The target is the C-terminal domain of the chromosomal replication initiator DnaA from Parabacteroides merdae. All structures here are computed, so every binding effect is a prediction rather than a measurement.

Target: MNDKLKVLLHAVAEVTNIDTATLRQHKSKTHKIAFAKHVFCYVGCIKLRFKQQDIGNYIGLSQSRVCQVTSRSNFMRVNNQGCKGICDEVLKVEERFEELSDEVRLGKVTL

Starting nanobody: QVQLQESGGGLVQAGGSLRLSCATSTHRVSSYVYAWFRQAPGKEREFVAVLNWSGGSTDYANSVKNRFTISRDNAKNTVYLQMNSLKPEDTAVYYCAARPGRRLPTDERLWYNWGQGTQVTVSS

Modelled complex:
Amino acid sequence: MNDKLKVLLHAVAEVTNIDTATLRQHKSKTHKIAFAKHVFCYVGCIKLRFKQQDIGNYIGLSQSRVCQVTSRSNFMRVNNQGCKGICDEVLKVEERFEELSDEVRLGKVTL
Amino acid sequence: QVQLQESGGGLVQAGGSLRLSCATSTHRVSSYVYAWFRQAPGKEREFVAVLNWSGGSTDYANSVKNRFTISRDNAKNTVYLQMNSLKPEDTAVYYCAARPGRRLPTDERLWYNWGQGTQVTVSS
């Protein structure tokens, strides 16, 4: 669990250009940080099937906030409005998560 | 984390040559792969060339193969695109892009560090 969440955190950090310590802080000081946390929640809960509470504990959000973010239809509406929204970031994070997972498993990267 | 700055664009006659430069700001330049994309007016951004910095492997779009060469200079932390035998259809804004890892994707949606672009205009 934590190993996969750590890989996901690093993938999100690289894609959004925000350091991992900042992403784990309870406070989301900017829209950019909040957006990155939303991407983390969506990929973690929807694609990787982690429990909402485990996701929230990892990045400093309540379970109810994680639920709100992951179940909002606006993620789907952003996808329907073009490639530049949260759907693009999810695509990048999923691809990087897979690559980074392999690199860690093969001992090429240590997180 | 990675900042990219393109230069070297301009006006050139068909058949001519031009070299684009992309200066990078990262201290871990060898941990990234780099690409050139271009966007002509009214068209989608399209892949041109990609390079794995550390391994030196490259790939090219069919439309530029054998005319364009992507390269790098370790001392200057700079990626180049040498463009030879230029055609009017090469007219576009050229963008430098970077991503971590070793994969060389050609889908623009998989690139998330971009420069501002440099205009290349090829006249007949």
């Amino acid at each position: 669990m934590n190993d996969k969440l750590k890989v996901l955190l690093h993938a999100v950090a690289e894609v959004t250009n925000i350091d991992t310590a900042t992403l784990r802080q309870h406070k989301s000081k900017t829209h950019k940080i909040a957006f990155a946390k939303h991407v983390f929640c969506y990929v973690g809960c929807i694609k990787l099937r982690f429990k909402q509470q485990d996701i929230g504990n990892y990045i400093g959000l309540s379970q109810s906030r994680v639920c709100q973010v992951t179940s909002r239809s606006n993620f789907m509406r952003v996808n329907n409005q073009g490639c530049k929204g949260i759907c693009d970031e999810v695509l990048k994070v999923e691809e990087r998560f897979e690559e980074l997972s392999d690199e860690v498993r093969l001992g090429k990267v240590t997180l | 984390q990675v900042q990219l700055q393109e230069s070297g664009g301009g006006l050139v006659q068909a058949g001519g040559s031009l070299r684009l430069s992309c200066a990078t700001s990262t201290h871990r330049v060898s941990s990234y792969v780099y690409a050139w994309f271009r966007q002509a007016p009214g068209k989608e951004r399209e892949f041109v060339a990609v390079l794995n910095w550390s391994g030196g492997s490259t790939d090219y779009a069919n439309s530029v193969k054998n005319r364009f060469t992507i390269s790098r200079d370790n001392a200057k932390n700079t990626v180049y695109l040498q463009m030879n035998s230029l055609k009017p259809e090469d007219t576009a804004v050229y963008y430098c892009a970077a991503r971590p890892g070793r994969r060389l994707p050609t889908d623009e949606r998989l690139w998330y560090n971009w420069g501002q672009g440099t205009q290349v205009t090829v006249s007949s």

Residues are numbered sequentially along each chain, without an antibody numbering scheme.

The nanobody rests its CDR3 loop against a largely helical, acidic surface. Its Arg99 and Arg103 form salt bridges with target Glu95, and Arg99 also pairs with Glu99. Binder Pro100, Arg109, Leu110 and Tyr112 lie against neighbouring side chains, while framework Gln1 touches target Asn17.

Each mutant is compared with the parent sequence, the best design so far. Mutations are always in the binder, and in CDR3 unless noted.

## Positions 99, 102 and 103

Is combining Arg99 to Met, Arg102 to Leu and Arg103 to Ser an upgrade or a downgrade? A large predicted downgrade. Arg99 and Arg103 supplied salt bridges to the target's Glu95 and Glu99, which neutral replacements cannot make. The mutant has no reliable placement, plausibly because that attraction is gone.

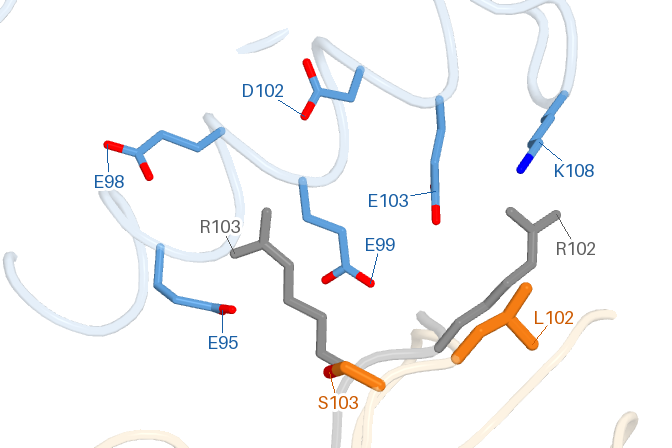
Arg103 to Ser and Arg102 to Leu, overlaid on the parent pose near Glu95, Glu99 and Lys108, with old side chains gray, new ones orange and target residues blue. Only one of the repeated predictions is pictured each time, with dashes for its possible hydrogen bonds; the discussion ignores those that don't recur across predictions.

## Positions 102 and 111

How do Arg102 to Ser and Trp111 to Tyr alter recognition of the target? Predicted recognition improves. Serine keeps the backbone hydrogen bond to target Glu99 without holding a positive charge beside target Lys108, which may relieve repulsion. Tyr111, like the tryptophan, only grazes target Lys92. Both mutations carry forward.

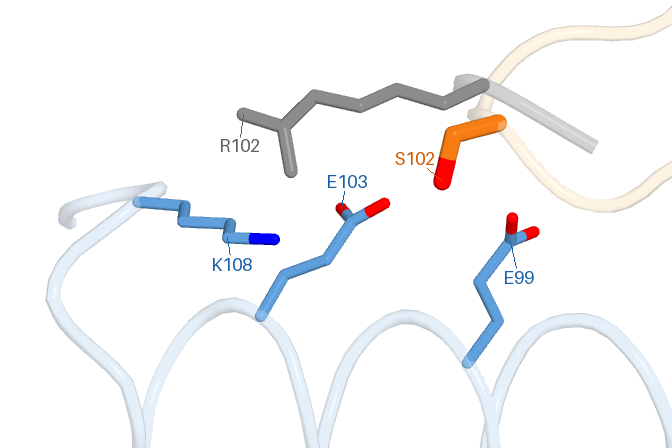
Arg102 to Ser, with target Glu99, Glu103 and Lys108.

## Positions 57 and 102

True or false: Ser57 to Asn, in CDR2, with Ser102 to Gly weakens binding? False, predicted binding strengthens. Position 57 has no lasting target contact either way, glycine keeps the backbone bond to target Glu99, and binder Gln1 loses a hydrogen bond to Asn17. These contacts do not explain the gain. Both mutations join the parent sequence.

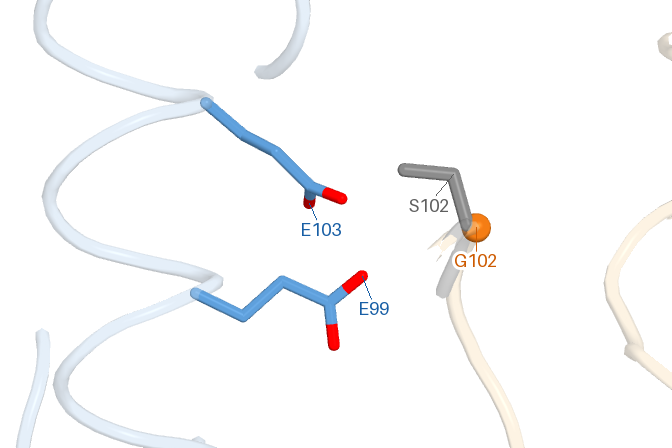
Ser102 to Gly, with target Glu99 and Glu103.

## Positions 101 and 103

Does Gly101 to Arg with Arg103 to Val reduce binding? Yes, sharply, in the prediction. The parent's Arg103 bridges target Glu95, Glu98 and Asp102, which valine cannot do. A new arginine at 101, formerly at the fringe of the interface, does not compensate, and the docking becomes uncertain.

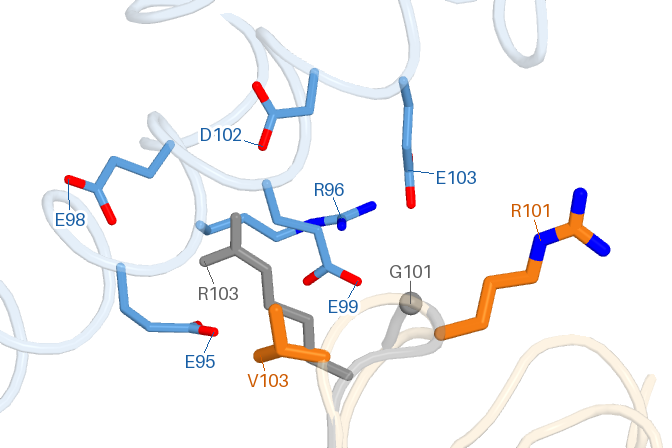
Arg103 to Val and Gly101 to Arg, overlaid on the parent pose near target Glu95, Arg96, Glu98 and Asp102.

## Positions 107 and 110

Is Asp107 to Glu with Leu110 to Asp a gain or a loss? Seemingly a heavy loss in predicted binding. Asp107 only brushed the target, but Leu110 lay against its Leu91 and Glu95. No dependable pose emerges; aspartate probably suits neither the greasy neighbour nor the acidic one.

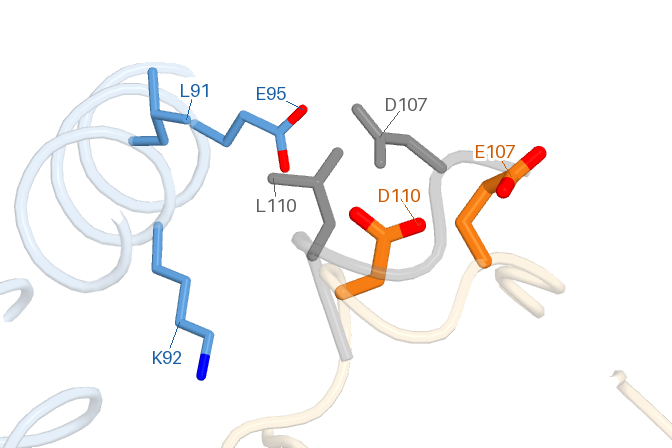
Leu110 to Asp and Asp107 to Glu, with target Leu91, Lys92 and Glu95.

## Positions 103 and 112

Which way does affinity move with Arg103 to Lys and Tyr112 to Asn? Steeply downward, as modelled. Lysine keeps the charge but lacks arginine's broad hydrogen-bonding head. Asparagine lacks the ring that rested on target Glu14, Val15 and Lys92. Either change could explain why the mutant cannot be placed reliably.

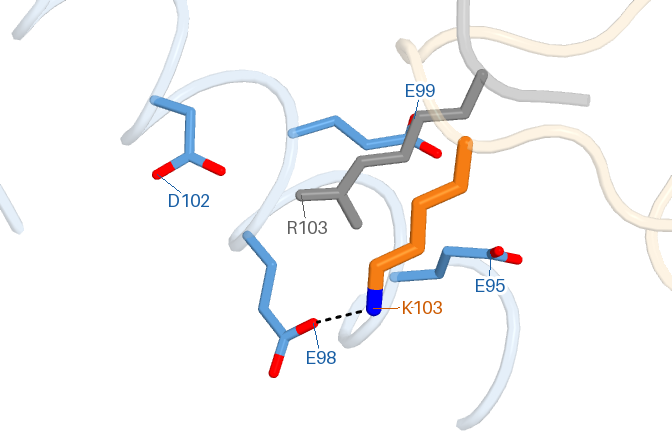
Arg103 to Lys, with target Glu95, Glu98, Glu99 and Asp102.

## Positions 99 and 103

Is Arg99 to Tyr with Arg103 to Phe an upgrade or a downgrade? A severe predicted downgrade. Neutral rings replace the charges that paired with target Glu95, Glu98, Glu99 and Asp102. The pose is unresolved, suggesting that bulk cannot substitute for salt bridges here.

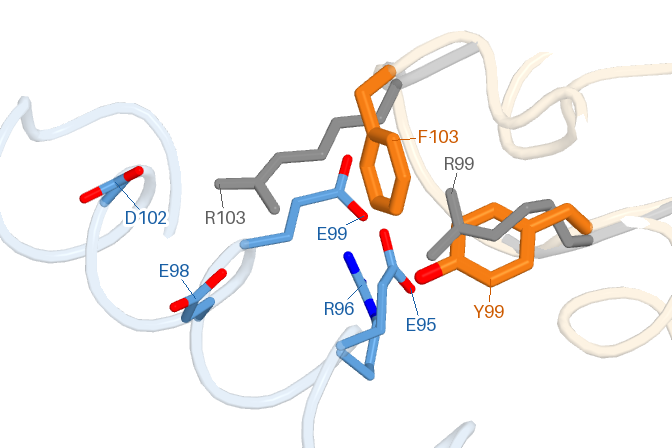
Arg103 to Phe and Arg99 to Tyr, overlaid on the parent pose near target Glu95, Glu98, Glu99 and Asp102.

## Positions 101 and 102

How do Gly101 to Tyr and Gly102 to Pro alter recognition? Predicted recognition worsens greatly. Gly102 hydrogen-bonded to target Glu99 through its backbone, and proline has no amide hydrogen to donate. Tyrosine may also crowd the turn beside target Arg96. Both explanations are tentative, since no clear pose results.

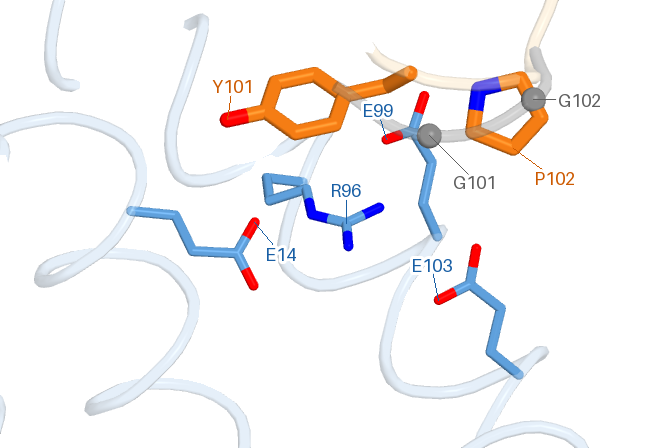
Gly101 to Tyr and Gly102 to Pro, with target Arg96, Glu99 and Glu103.

## Positions 99 and 109

True or false: Arg99 to Trp with Arg109 to Ile weakens binding? True, predicted binding is far weaker. Although near target Arg77, the parent's Arg109 pairs with Asp88 and hydrogen-bonds to the Ile86 backbone. Isoleucine can do neither, and tryptophan cannot replace Arg99's salt bridges, plausibly leaving this poorly placed mutant without anchors.

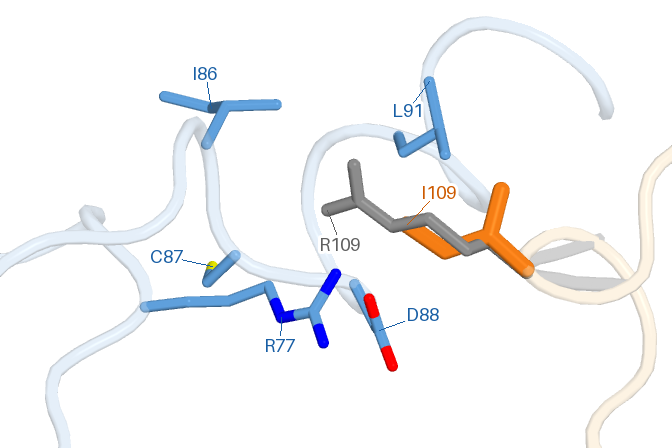
Arg109 to Ile, overlaid on the parent pose near target Arg77, Ile86, Asp88 and Leu91.

## Positions 110 and 111

Does Leu110 to Met with Tyr111 to Ile reduce binding? Yes, a large drop is predicted. Leu110 sat against target Leu91 and Glu95, while Tyr111 scarcely reached Lys92. Both replacements are hydrophobic, so the contacts do not readily explain the uncertain docking. Side-chain shape may matter.

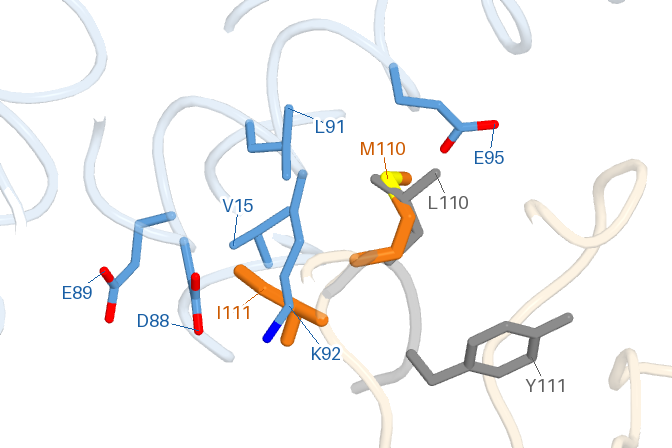
Leu110 to Met and Tyr111 to Ile, overlaid on the parent pose near target Leu91, Lys92 and Glu95.

## Positions 99 and 103 again

Is Arg99 to Gln with Arg103 to Lys a gain or a loss? Seemingly a major predicted loss. Glutamine removes a charge facing target Glu95 and Glu99, and lysine may not span the acids that Arg103 reached. The mutant finds no trustworthy pose.

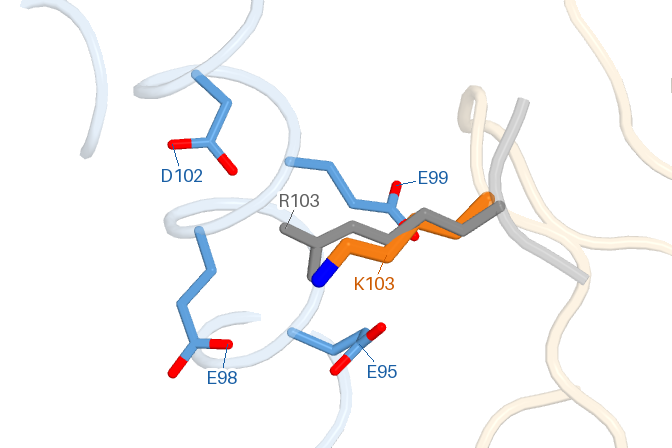
Arg103 to Lys, beside target Glu95, Glu98, Glu99 and Asp102.

## Positions 102, 107 and 111

Which way does affinity move with Gly102 to Arg, Asp107 to Ser and Tyr111 to Phe? Far downward, in the prediction. Yet Arg102 keeps the backbone bond to target Glu99 and adds a salt bridge to Glu103. Ser107 loses a faint touch on target Leu91, and Phe111 still skims Lys92. The contacts leave the drop unexplained: an extra salt bridge guarantees nothing.

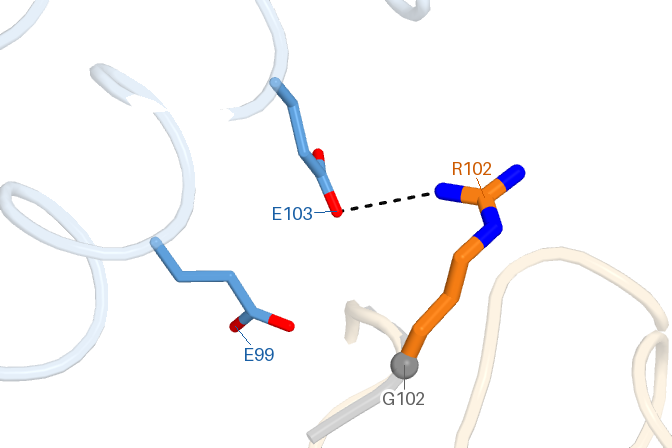
Gly102 to Arg, with target Glu99 and Glu103.

## Positions 110 and 112

Is Leu110 to Thr with Tyr112 to Asn an upgrade or a downgrade? A large computed downgrade. Smaller polar residues replace those covering target Leu91, Val15 and Lys92. Losing that nonpolar contact may be why no convincing pose appears, even with the arginines retained.

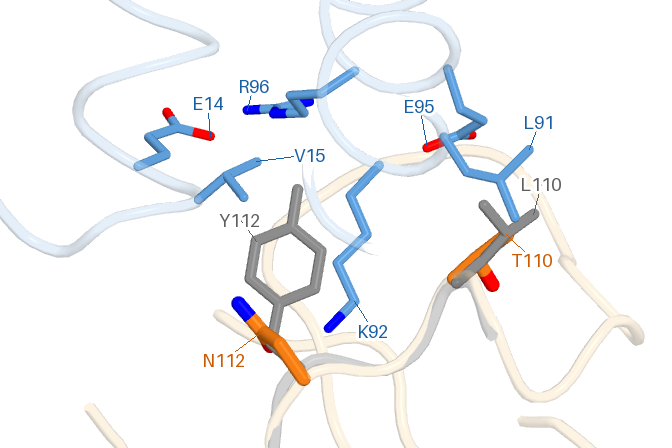
Tyr112 to Asn and Leu110 to Thr, overlaid on the parent pose near target Val15, Leu91 and Lys92.

## Positions 99, 102 and 112

How do Arg99 to Phe, Gly102 to Ala and Tyr112 to Arg alter recognition? Predicted recognition deteriorates badly. Phenylalanine cannot form Arg99's salt bridges, and arginine at 112 could repel target Lys92, where the ring lay. Alanine could still make the backbone bond to target Glu99, but the placement is too uncertain to tell.

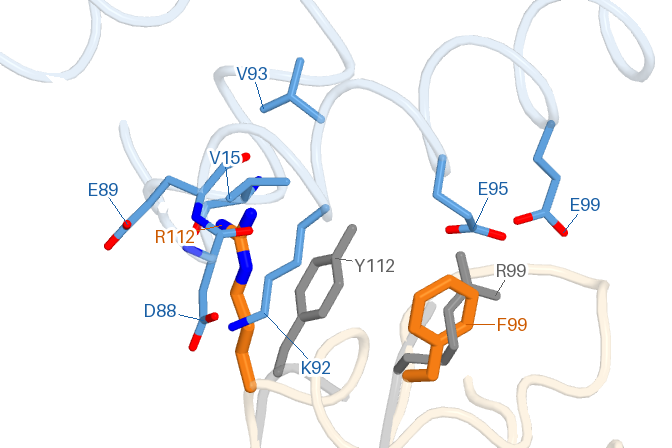
Tyr112 to Arg and Arg99 to Phe, overlaid on the parent pose near target Val15, Lys92, Glu95 and Glu99.

## Positions 55, 99 and 102

True or false: Gly55 to Asp, in CDR2, with Arg99 to Lys and Gly102 to Ser weakens binding? False, stronger binding is predicted. Lys99 keeps the salt bridge to target Glu99 and gives up the one to Glu95, but no longer sits close to positively charged Arg96, perhaps a worthwhile trade. Ser102 retains the backbone bond, and position 55 stays clear of the target. No mutation can be credited alone, and all enter the parent sequence.

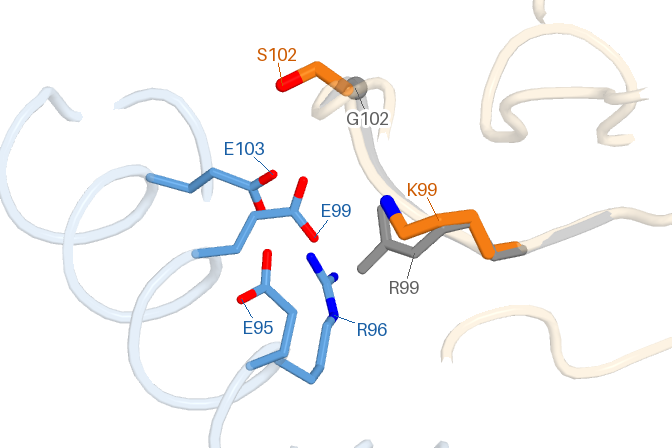
Arg99 to Lys and Gly102 to Ser, with target Glu95, Arg96, Glu99 and Glu103.

## Positions 103 and 108

Does Arg103 to Trp with Glu108 to Thr reduce binding? Yes, predicted binding falls steeply. Tryptophan offers no charge to target Glu95, Glu98 and Asp102, and threonine may be too short for Glu108's hydrogen bond to target Asn80. The docking is again unreliable.

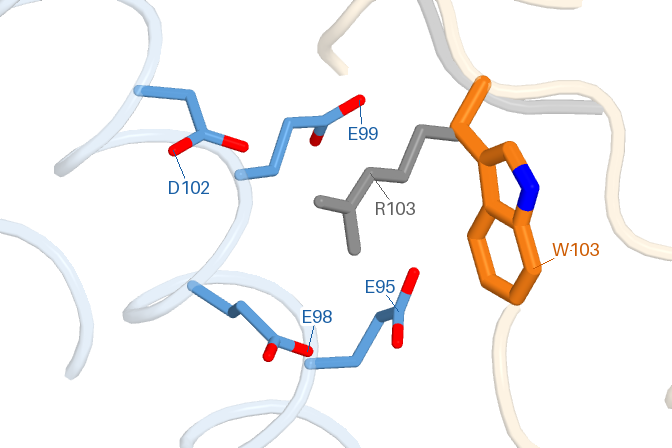
Arg103 to Trp, overlaid on the parent pose near target Glu95, Glu98, Glu99 and Asp102.

## Positions 101 and 112

Is Gly101 to Asn with Tyr112 to Gly a gain or a loss? Seemingly a large predicted loss, with no settled pose. Glycine leaves nothing to rest on target Val15 and Lys92. Gly101 made only glancing contact, but its flexibility may help the loop turn.

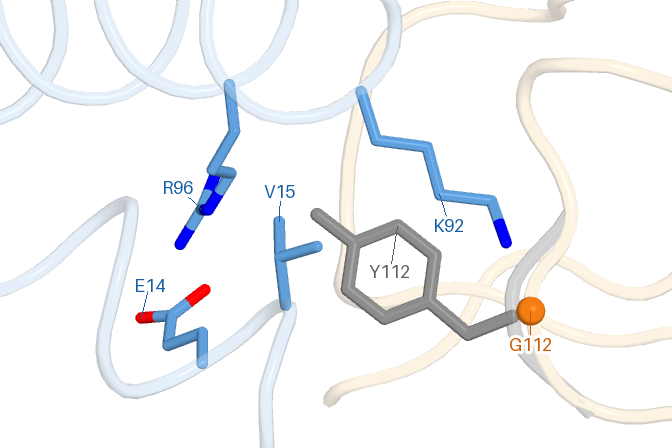
Tyr112 to Gly, overlaid on the parent pose near target Glu14, Val15, Lys92 and Arg96.

## Positions 99, 101 and 110

Which way does affinity move with Lys99 to Ser, Gly101 to Ala and Leu110 to Thr? Sharply downward, as computed. Serine cannot form the salt bridge to target Glu99, threonine offers Leu91 less nonpolar surface, and alanine may restrict the turn. Any of these could underlie the ill-defined placement.

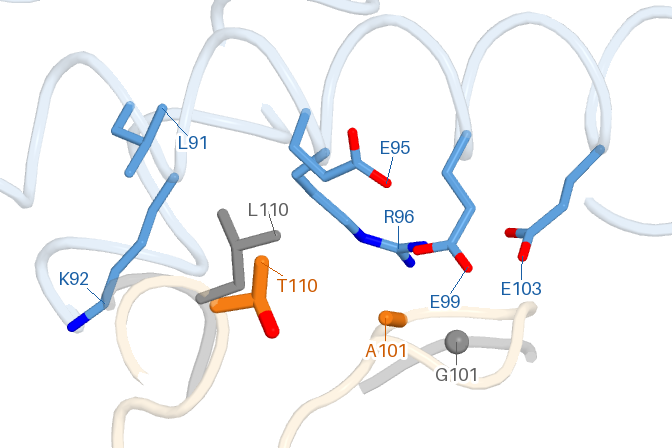
Leu110 to Thr and Gly101 to Ala, overlaid on the parent pose near target Leu91, Glu95, Arg96 and Glu99.

## What the target wants

The best design carries Gly55 to Asp, Ser57 to Asn, Arg99 to Lys, Arg102 to Ser and Trp111 to Tyr. Its predicted binding is far better than the starting design's, with moderate confidence in the interface.

Final nanobody: QVQLQESGGGLVQAGGSLRLSCATSTHRVSSYVYAWFRQAPGKEREFVAVLNWSDGNTDYANSVKNRFTISRDNAKNTVYLQMNSLKPEDTAVYYCAAKPGSRLPTDERLYYNWGQGTQVTVSS

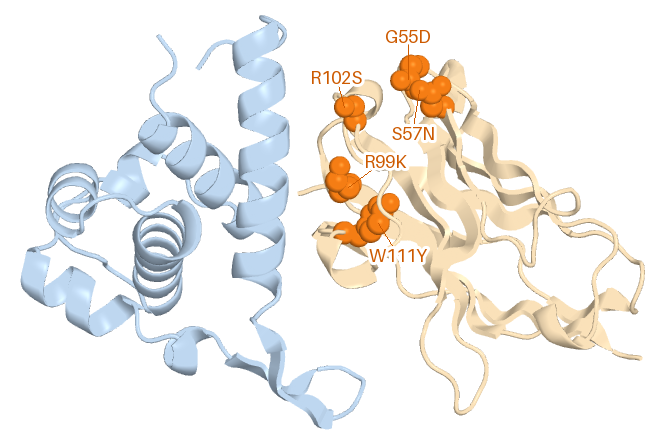
The final complex, with the target pale blue, the binder pale orange and side chains that differ from the start as orange spheres.

The predictions favor a CDR3 that meets the target's acidic helix with well-placed positive charges: arginine at 103 for Glu95, Glu98 and Asp102, and lysine or arginine at 99 for Glu99. Between them, they favor glycine at 101 and serine or glycine at 102, whose backbone bonds to target Glu99.

Alongside, binder Leu110 and Arg109 cover target Leu91, Tyr112 covers Val15 and Lys92, and Pro100 rests on Arg96. Binder Glu108 hydrogen-bonds to target Asn80, and the Tyr111 backbone to Lys92.

Because mutations always came in groups, individual preferences remain inferences. The predictions argue against neutral residues at 99, replacing Arg103 even with lysine, proline or arginine at 102, and giving up Leu110 or the ring of Tyr112.